A leucine on an exposed strand lay at the center of this site on a Cupin 2 conserved barrel domain-containing protein from Gammaproteobacteria. The binder was a 119-residue nanobody. All structures and binding effects here were computed, and none was checked by experiment.

Target sequence: MTRQNRTINLCVTLLFCAPYSLAASSGQREVVLNNADVEVVRLTYPAGTESGMHTHTYDNRVVYFIKGGTLILIPEDSRKPSTKLLATDGQTLFLPATTHNVRNIGKMEVVILETELK

Starting nanobody: QVQLQESGGGLVQAGGSLRLSCAASGSTSGIITMGWYRQAPGKLRELVAAINQFGDTHYADSVKGRFTISRDNAKNTVYLQMNSLKAEDTAVYYCNALAQLARSLDNYWGQGTQVTVSS

Here is the predicted structure of the unmutated complex.
């Protein structure tokens, strides 16, 4: 399912977009630091929740798993295959900009610290 | 760059077993998750099973209890043991590796191996 009207700036508004009546439960997003150089966000995904289709506004980010788990990365183009990420606690990734939906398909809560590099 | 070489596909009767292998080479230290996807004619490629370097696993509901994914870290190889095969398991099976190399997190795919289950 592709969302056409994604918000490029200030990801907070994406969390309040009116969902379709059939939308899956959303995770939680909390901005914990924002300055001229970085935006640091804590993402909390209870089991079975998802981010929703969204675009990262900055070219690069660092992702740190406070609590790891099993995520499926769902690309915007539904004809492309989804990708399974089995992350451990402490896993750290350097990621380029992308548009995707991230779903927790595991049984345990996933908690991520995401640092956008401005 | 990660290269993936699959083997072990073939023709088998329903109820039979097959074991797929996928050897990874190249920049393998950046691999986070390996797994198997499958694609039947006219359908989208779908996840079958995945495993990380610490042995954590995930399975699609349609294969739980019949398929087992495992790995040999010394050989950078993952295996898919497929038991109690059904006609609906017929597909091209693709090995996948999710790897972080330098500045990107990318998927790498094998060429696919055909599994055909005759009824």
């Amino acid at each position: 399912m592709t969302r056409q009207n994604r918000t490029i700036n200030l990801c907070v508004t994406l969390l309040f977009c009116a969902p379709y009546s059939l939308a899956a439960s959303s995770g939680q997003r909390e901005v914990v630091l924002n300055n001229a150089d970085v935006e640091v966000v804590r993402l909390t995904y209870p089991a079975g929740t998802e981010s929703g289709m969204h675009t990262h506004t900055y070219d690069n980010r660092v992702v740190y798993f406070i609590k790891g788990g099993t995520l499926i990365l769902i690309p915007e183009d539904s004809r492309k295959p989804s990708t399974k990420l089995l992350a451990t606690d402490g896993q750290t990734l350097f990621l380029p900009a992308t548009t995707h939906n991230v779903r927790n398909i595991g049984k345990m809560e996933v908690v991520i610290l995401e640092t956008e590099l401005k | 760059q990660v290269q993936l070489q699959e083997s072990g596909g073939g023709l088998v009767q329903a109820g039979g077993s097959l074991r797929l292998s996928c050897a990874a080479s190249g920049s393998t230290s950046g691999i986070i998750t390996m797994g198997w996807y499958r694609q039947a004619p006219g359908k989208l490629r779908e996840l079958v099973a995945a495993i990380n370097q610490f042995g954590d696993t995930h399975y699609a509901d349609s294969v739980k209890g019949r398929f087992t994914i495992s790995r040999d870290n010394a050989k950078n190889t993952v295996y898919l043991q497929m038991n109690s095969l059904k006609a609906e398991d017929t597909a091209v099976y693709y090995c996948n590796a999710l790897a972080q190399l330098a500045r990107s997190l990318d998927n790498y795919w094998g060429q696919g191996t055909q599994v055909t289950v005759s009824s």

Numbering runs sequentially along each chain, not by an antibody scheme. That leucine, target Leu86, began with its backbone hydrogen-bonded to the binder's Thr33 (CDR1) and Asn52 (CDR2), while CDR3 covered target Leu93, Phe94 and Leu95. Each mutant was built on, and compared with, the best design so far, called the reference.

When Phe54Lys was modeled in CDR2, the complex was greatly stabilized. Both side chains rested against target Thr88, so the contacts did not explain the gain, though lysine may have suited that polar spot better than an aromatic ring. This mutant became the reference.

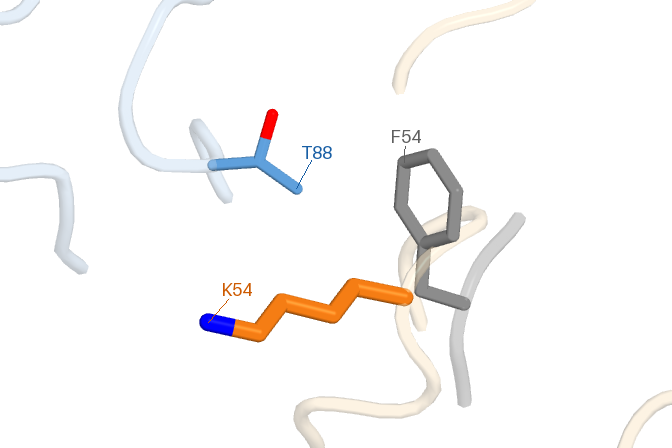
Phe54Lys beside target Thr88, with the old side chain in gray, the new one in orange and target residues in blue. Throughout, dashed lines are the polar contacts of just the one model drawn; some don't hold up in repeat predictions, and the text doesn't count them.

Thr33Ile, in CDR1, was predicted to bind far more loosely than the reference. Isoleucine touched target Leu85 and Leu86 but had no hydroxyl to bond with the Leu86 backbone, a likely reason for the loss.

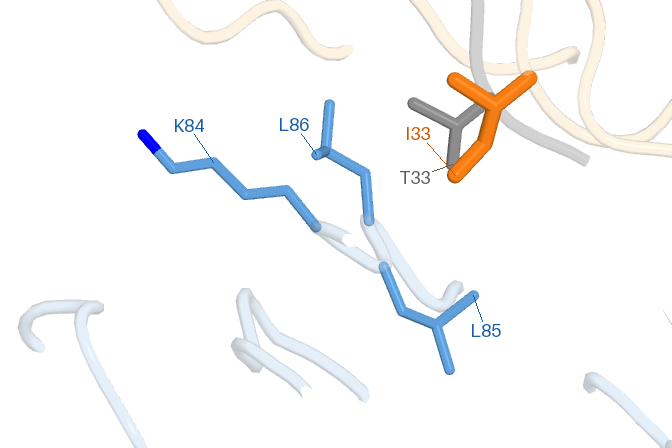
Thr33Ile with target Lys84, Leu85 and Leu86.

The binder was changed by Leu101Val in CDR3, with no net effect on predicted binding. Neither side chain made lasting contact with the target, and the reference was kept.

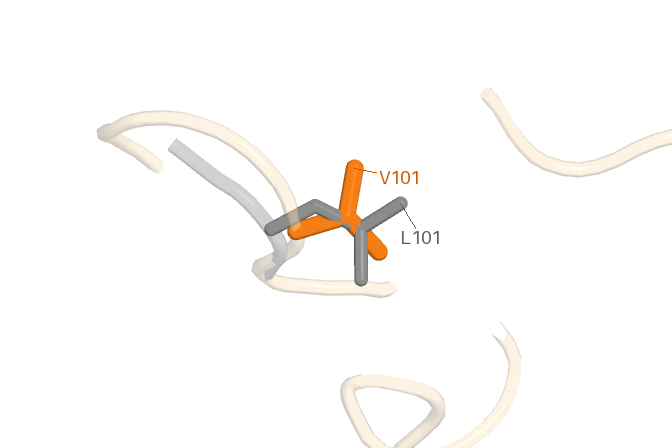
Leu101Val, with no target residue near enough to be drawn.

The binder with Gln100Ile in CDR3 was a much weaker predicted hit than the reference. Glutamine had lain against target Leu93 and Phe94 and hydrogen-bonded to the Phe94 backbone. Isoleucine traded these for a nonpolar contact with Leu95, apparently a poor exchange.

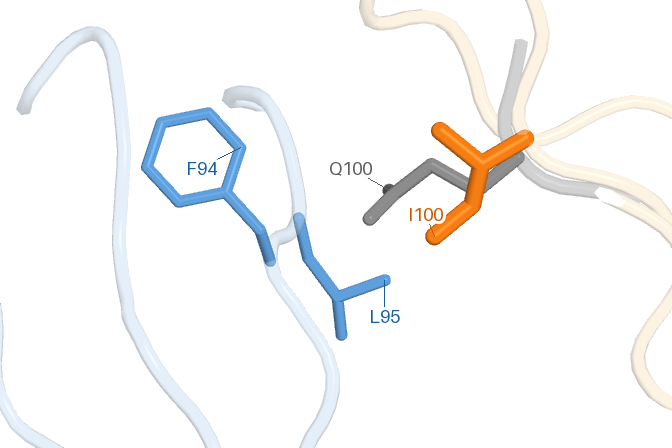
Gln100Ile near target Phe94 and Leu95, with the old binder laid onto the new pose.

When it came to Gln100Trp/Leu105Phe, both in CDR3, computed binding got far worse. Trp100 kept the backbone bond to target Phe94 but left Leu93, while Phe105 added target Leu73 to its position's contacts with Leu93 and Leu95. The binder's Arg103 also came off Phe94. The larger rings may have fitted poorly, but their effects could not be separated.

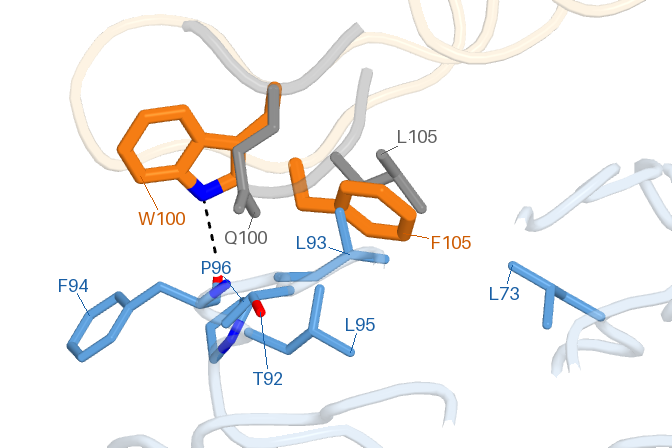
Gln100Trp/Leu105Phe among target residues including Leu73, Leu93, Phe94 and Leu95.

Modeling Ile51Leu/Asn52Gly in CDR2 destabilized the complex. Position 51 only grazed target Leu86 either way. Glycine gave up asparagine's backbone bond and packing at Leu86, and the binder's Ala50 and His58 lost that residue too. This pointed toward position 52 without isolating it.

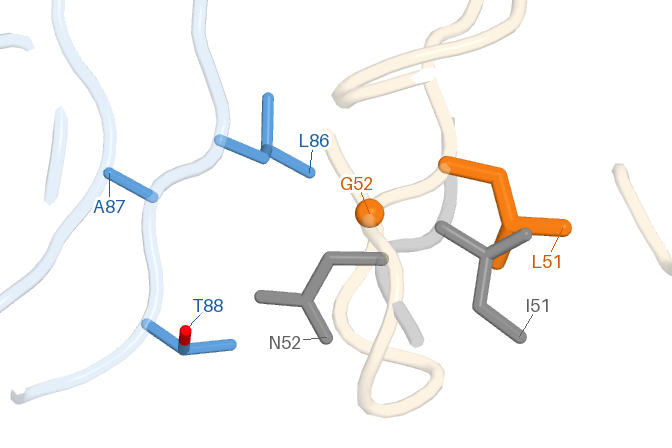
Ile51Leu/Asn52Gly with target Leu86, Ala87 and Thr88.

Asn107Phe, in CDR3, was expected to be far looser than the reference. A hydrogen bond to target Thr83 became simple ring packing, suggesting that this threonine preferred a small polar partner.

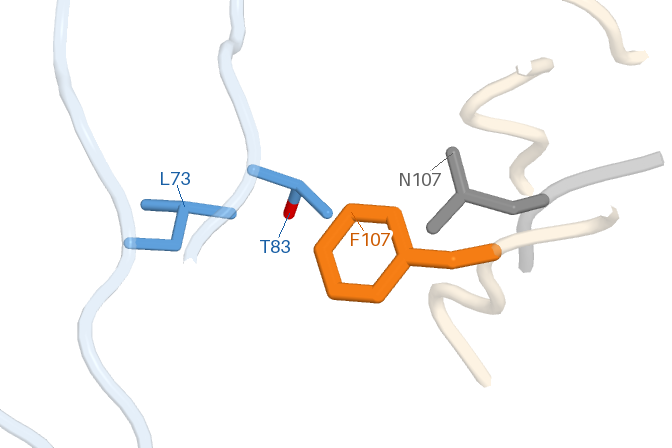
Asn107Phe with target Leu73 and Thr83.

The binder was changed by Asp56Glu/His58Asp in CDR2, and predicted binding was enhanced. Position 56 stayed at the fringe of target Leu86 and Thr88. His58 had leaned on target Thr70, Leu86 and Ile105, whereas Asp58 kept Leu86 and formed a salt bridge with Lys84. That charge pairing plausibly helped, though neither substitution was tried alone. Both entered the reference.

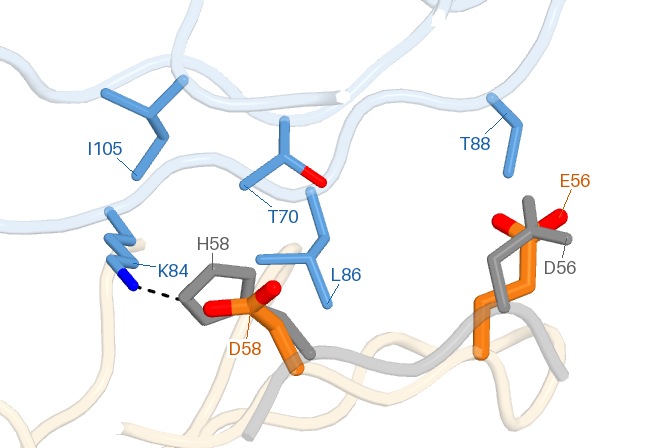
Asp56Glu/His58Asp with target Thr70, Lys84, Leu86, Thr88 and Ile105.

With Leu98Gln/Gln100Phe in CDR3, the binder was a much weaker hit in the predictions. Gln98 stayed on target Leu85, left Leu73 and hydrogen-bonded to Thr83, while the binder's Asn107 lost its own bond to Thr83. Phe100 still covered target Leu93 and Phe94 but lacked the backbone bond. Either substitution could have been responsible.

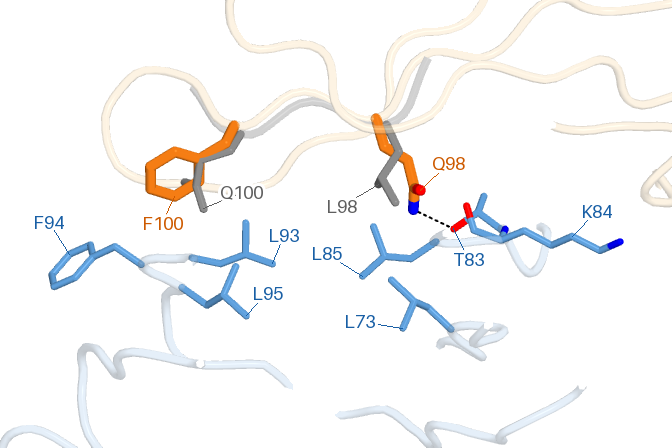
Leu98Gln/Gln100Phe among target residues including Thr83, Leu85, Leu93 and Phe94.

As for Ala50Val/Asn52Tyr in CDR2, modeled binding got far worse. Alanine had touched target Leu86, but valine found no consistent partner. Tyrosine spread across Lys84, Leu85 and Leu86, and the Leu86 backbone lost its bonds to binder positions 33 and 52. The ring may have been too bulky for that arrangement.

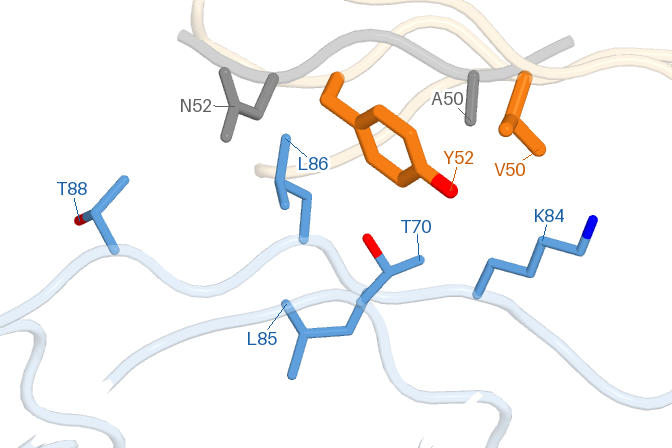
Ala50Val/Asn52Tyr with target Thr70, Lys84, Leu85, Leu86 and Thr88.

When Ile51Leu/Asn52Ile was modeled, the complex was strongly destabilized. Isoleucine lacks the amide that asparagine offered the target's Leu86 backbone, but the mutant could not be placed reliably, so its contacts gave no explanation.

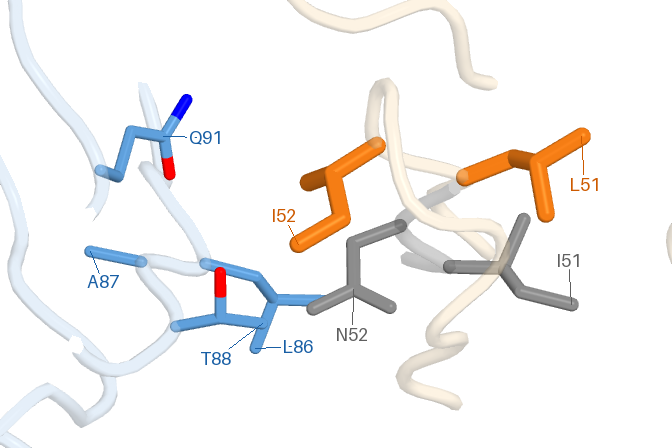
Ile51Leu/Asn52Ile with target Leu86, Ala87, Thr88 and Gln91.

Thr33Val was predicted to be far looser than the reference. This was an informative comparison, because valine has nearly threonine's shape, with a methyl replacing the hydroxyl. Packing against target Leu86 survived and the backbone bond did not, which strongly implicated the hydroxyl.

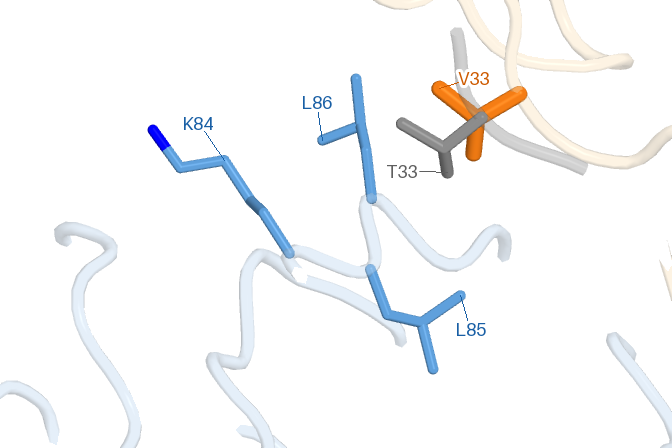
Thr33Val with target Lys84, Leu85 and Leu86.

The binder was changed by Ala50Leu, and better predicted binding followed. Leucine kept alanine's contact with target Leu86, presumably burying more nonpolar surface. Nearby, Asn52 reached target Thr88, Lys54 bonded to the backbone of target Asp89, and Asp58 exchanged its salt bridge for a hydrogen bond to target Thr70. The salt bridge therefore seemed dispensable. This mutant became the reference.

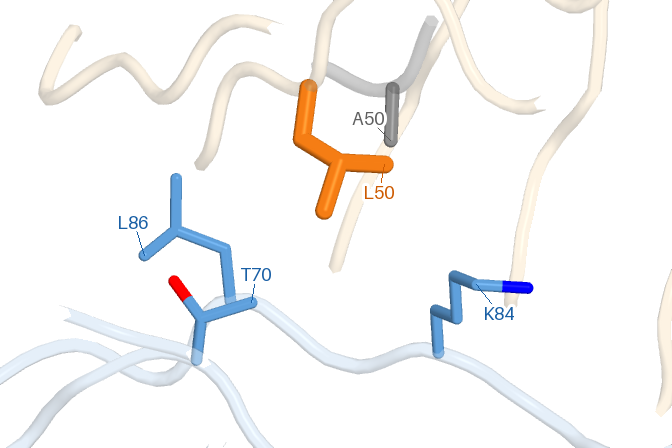
Ala50Leu with target Thr70, Lys84 and Leu86.

The binder with Lys54Ile was a predicted hit comparable to the reference, which was retained. Isoleucine still touched target Thr88, but the bond to Asp89 disappeared, as did the one from the binder's Asn52 to target Leu86. Neither bond appeared essential in this setting.

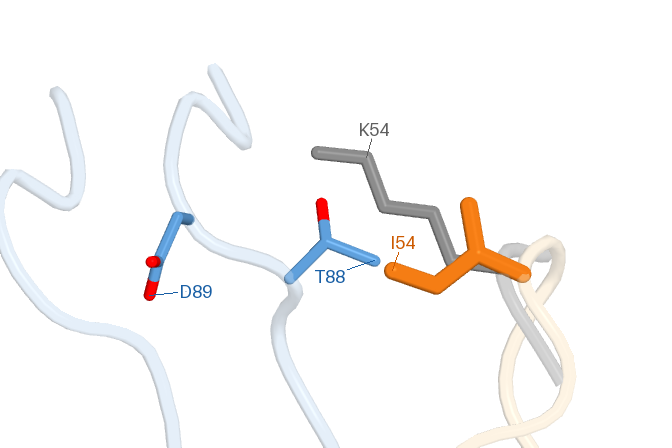
Lys54Ile with target Thr88 and Asp89.

When it came to Thr33Ile on this newer reference, computed binding again got far worse. Isoleucine met target Leu85 and Leu86 without the backbone bond, and the neighboring binder residue Ile32 slipped off target Leu85 and Leu93.

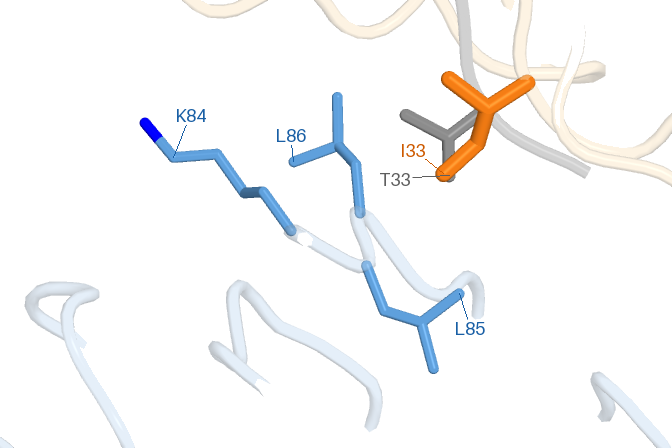
Thr33Ile beside target Lys84, Leu85 and Leu86.

Modeling Asn52Val greatly destabilized the complex. Valine preserved the packing against target Leu86 and Thr88 but lost the Leu86 backbone bond, and the binder's Lys54 let go of target Asp89. Lys54Ile had shed the same bonds harmlessly, so valine's branched, nonpolar side chain probably carried a cost of its own.

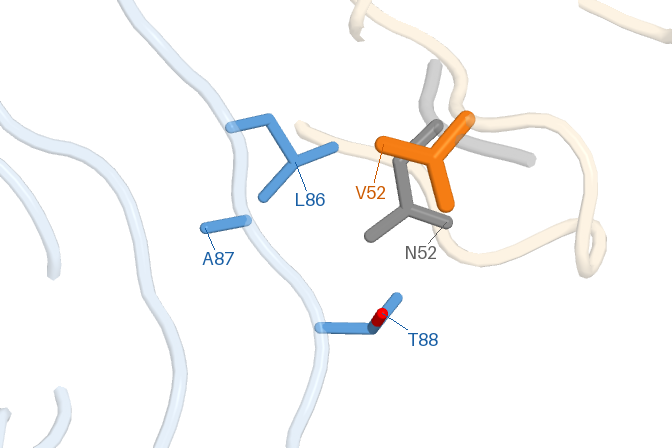
Asn52Val with target Leu86, Ala87 and Thr88.

Ile32Val, in CDR1, was predicted to be about indistinguishable from the reference. The shorter side chain held target Leu85 and Gln91 and lost Leu93, apparently a minor contact. It was not carried forward.

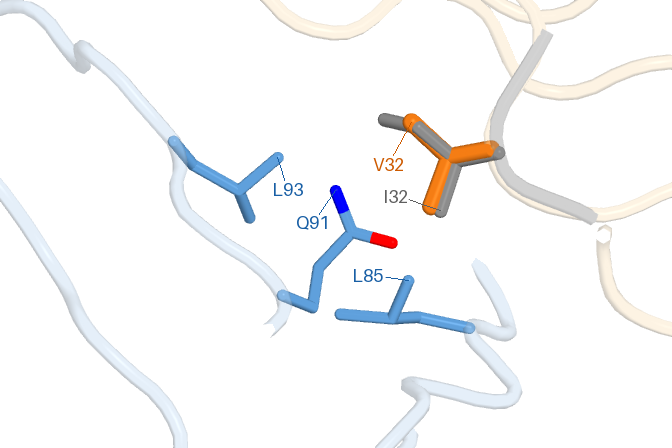
Ile32Val with target Leu85, Gln91 and Leu93.

The best design overall carried Ala50Leu/Phe54Lys/Asp56Glu/His58Asp. It was predicted to bind far better than the starting nanobody, with a confidently modeled interface.

Final nanobody: QVQLQESGGGLVQAGGSLRLSCAASGSTSGIITMGWYRQAPGKLRELVALINQKGETDYADSVKGRFTISRDNAKNTVYLQMNSLKAEDTAVYYCNALAQLARSLDNYWGQGTQVTVSS

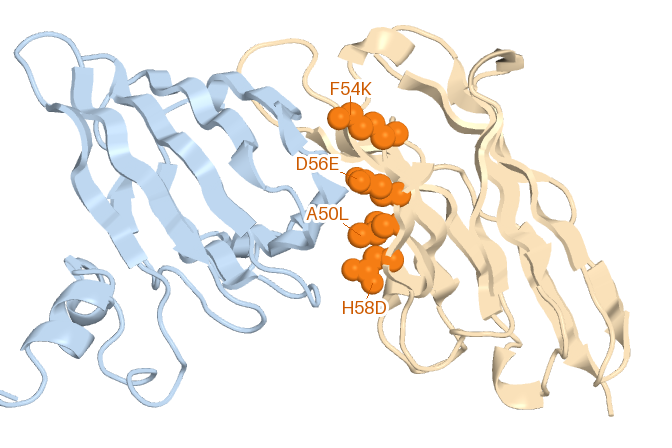
The whole final complex, with the target in pale blue, the binder in pale orange and side chains that differ from the start as orange spheres.

Taken together, the predictions favored small polar side chains facing the backbone of target Leu86, with nonpolar packing around its side chain. In the binder, that meant threonine at 33, asparagine at 52 and leucine at 50. They preferred lysine to phenylalanine at 54, where isoleucine also served, and favored Glu56 and Asp58 as a pair. In CDR3, they favored Gln100 against target Phe94 and Asn107 against target Thr83, alongside leucines at 98 and 105, which were only replaced in double mutants. Valine was tolerated at 32 and 101. The change to avoid was making position 33, 52, 100 or 107 hydrophobic or aromatic, since every mutant that did so was predicted to bind far worse.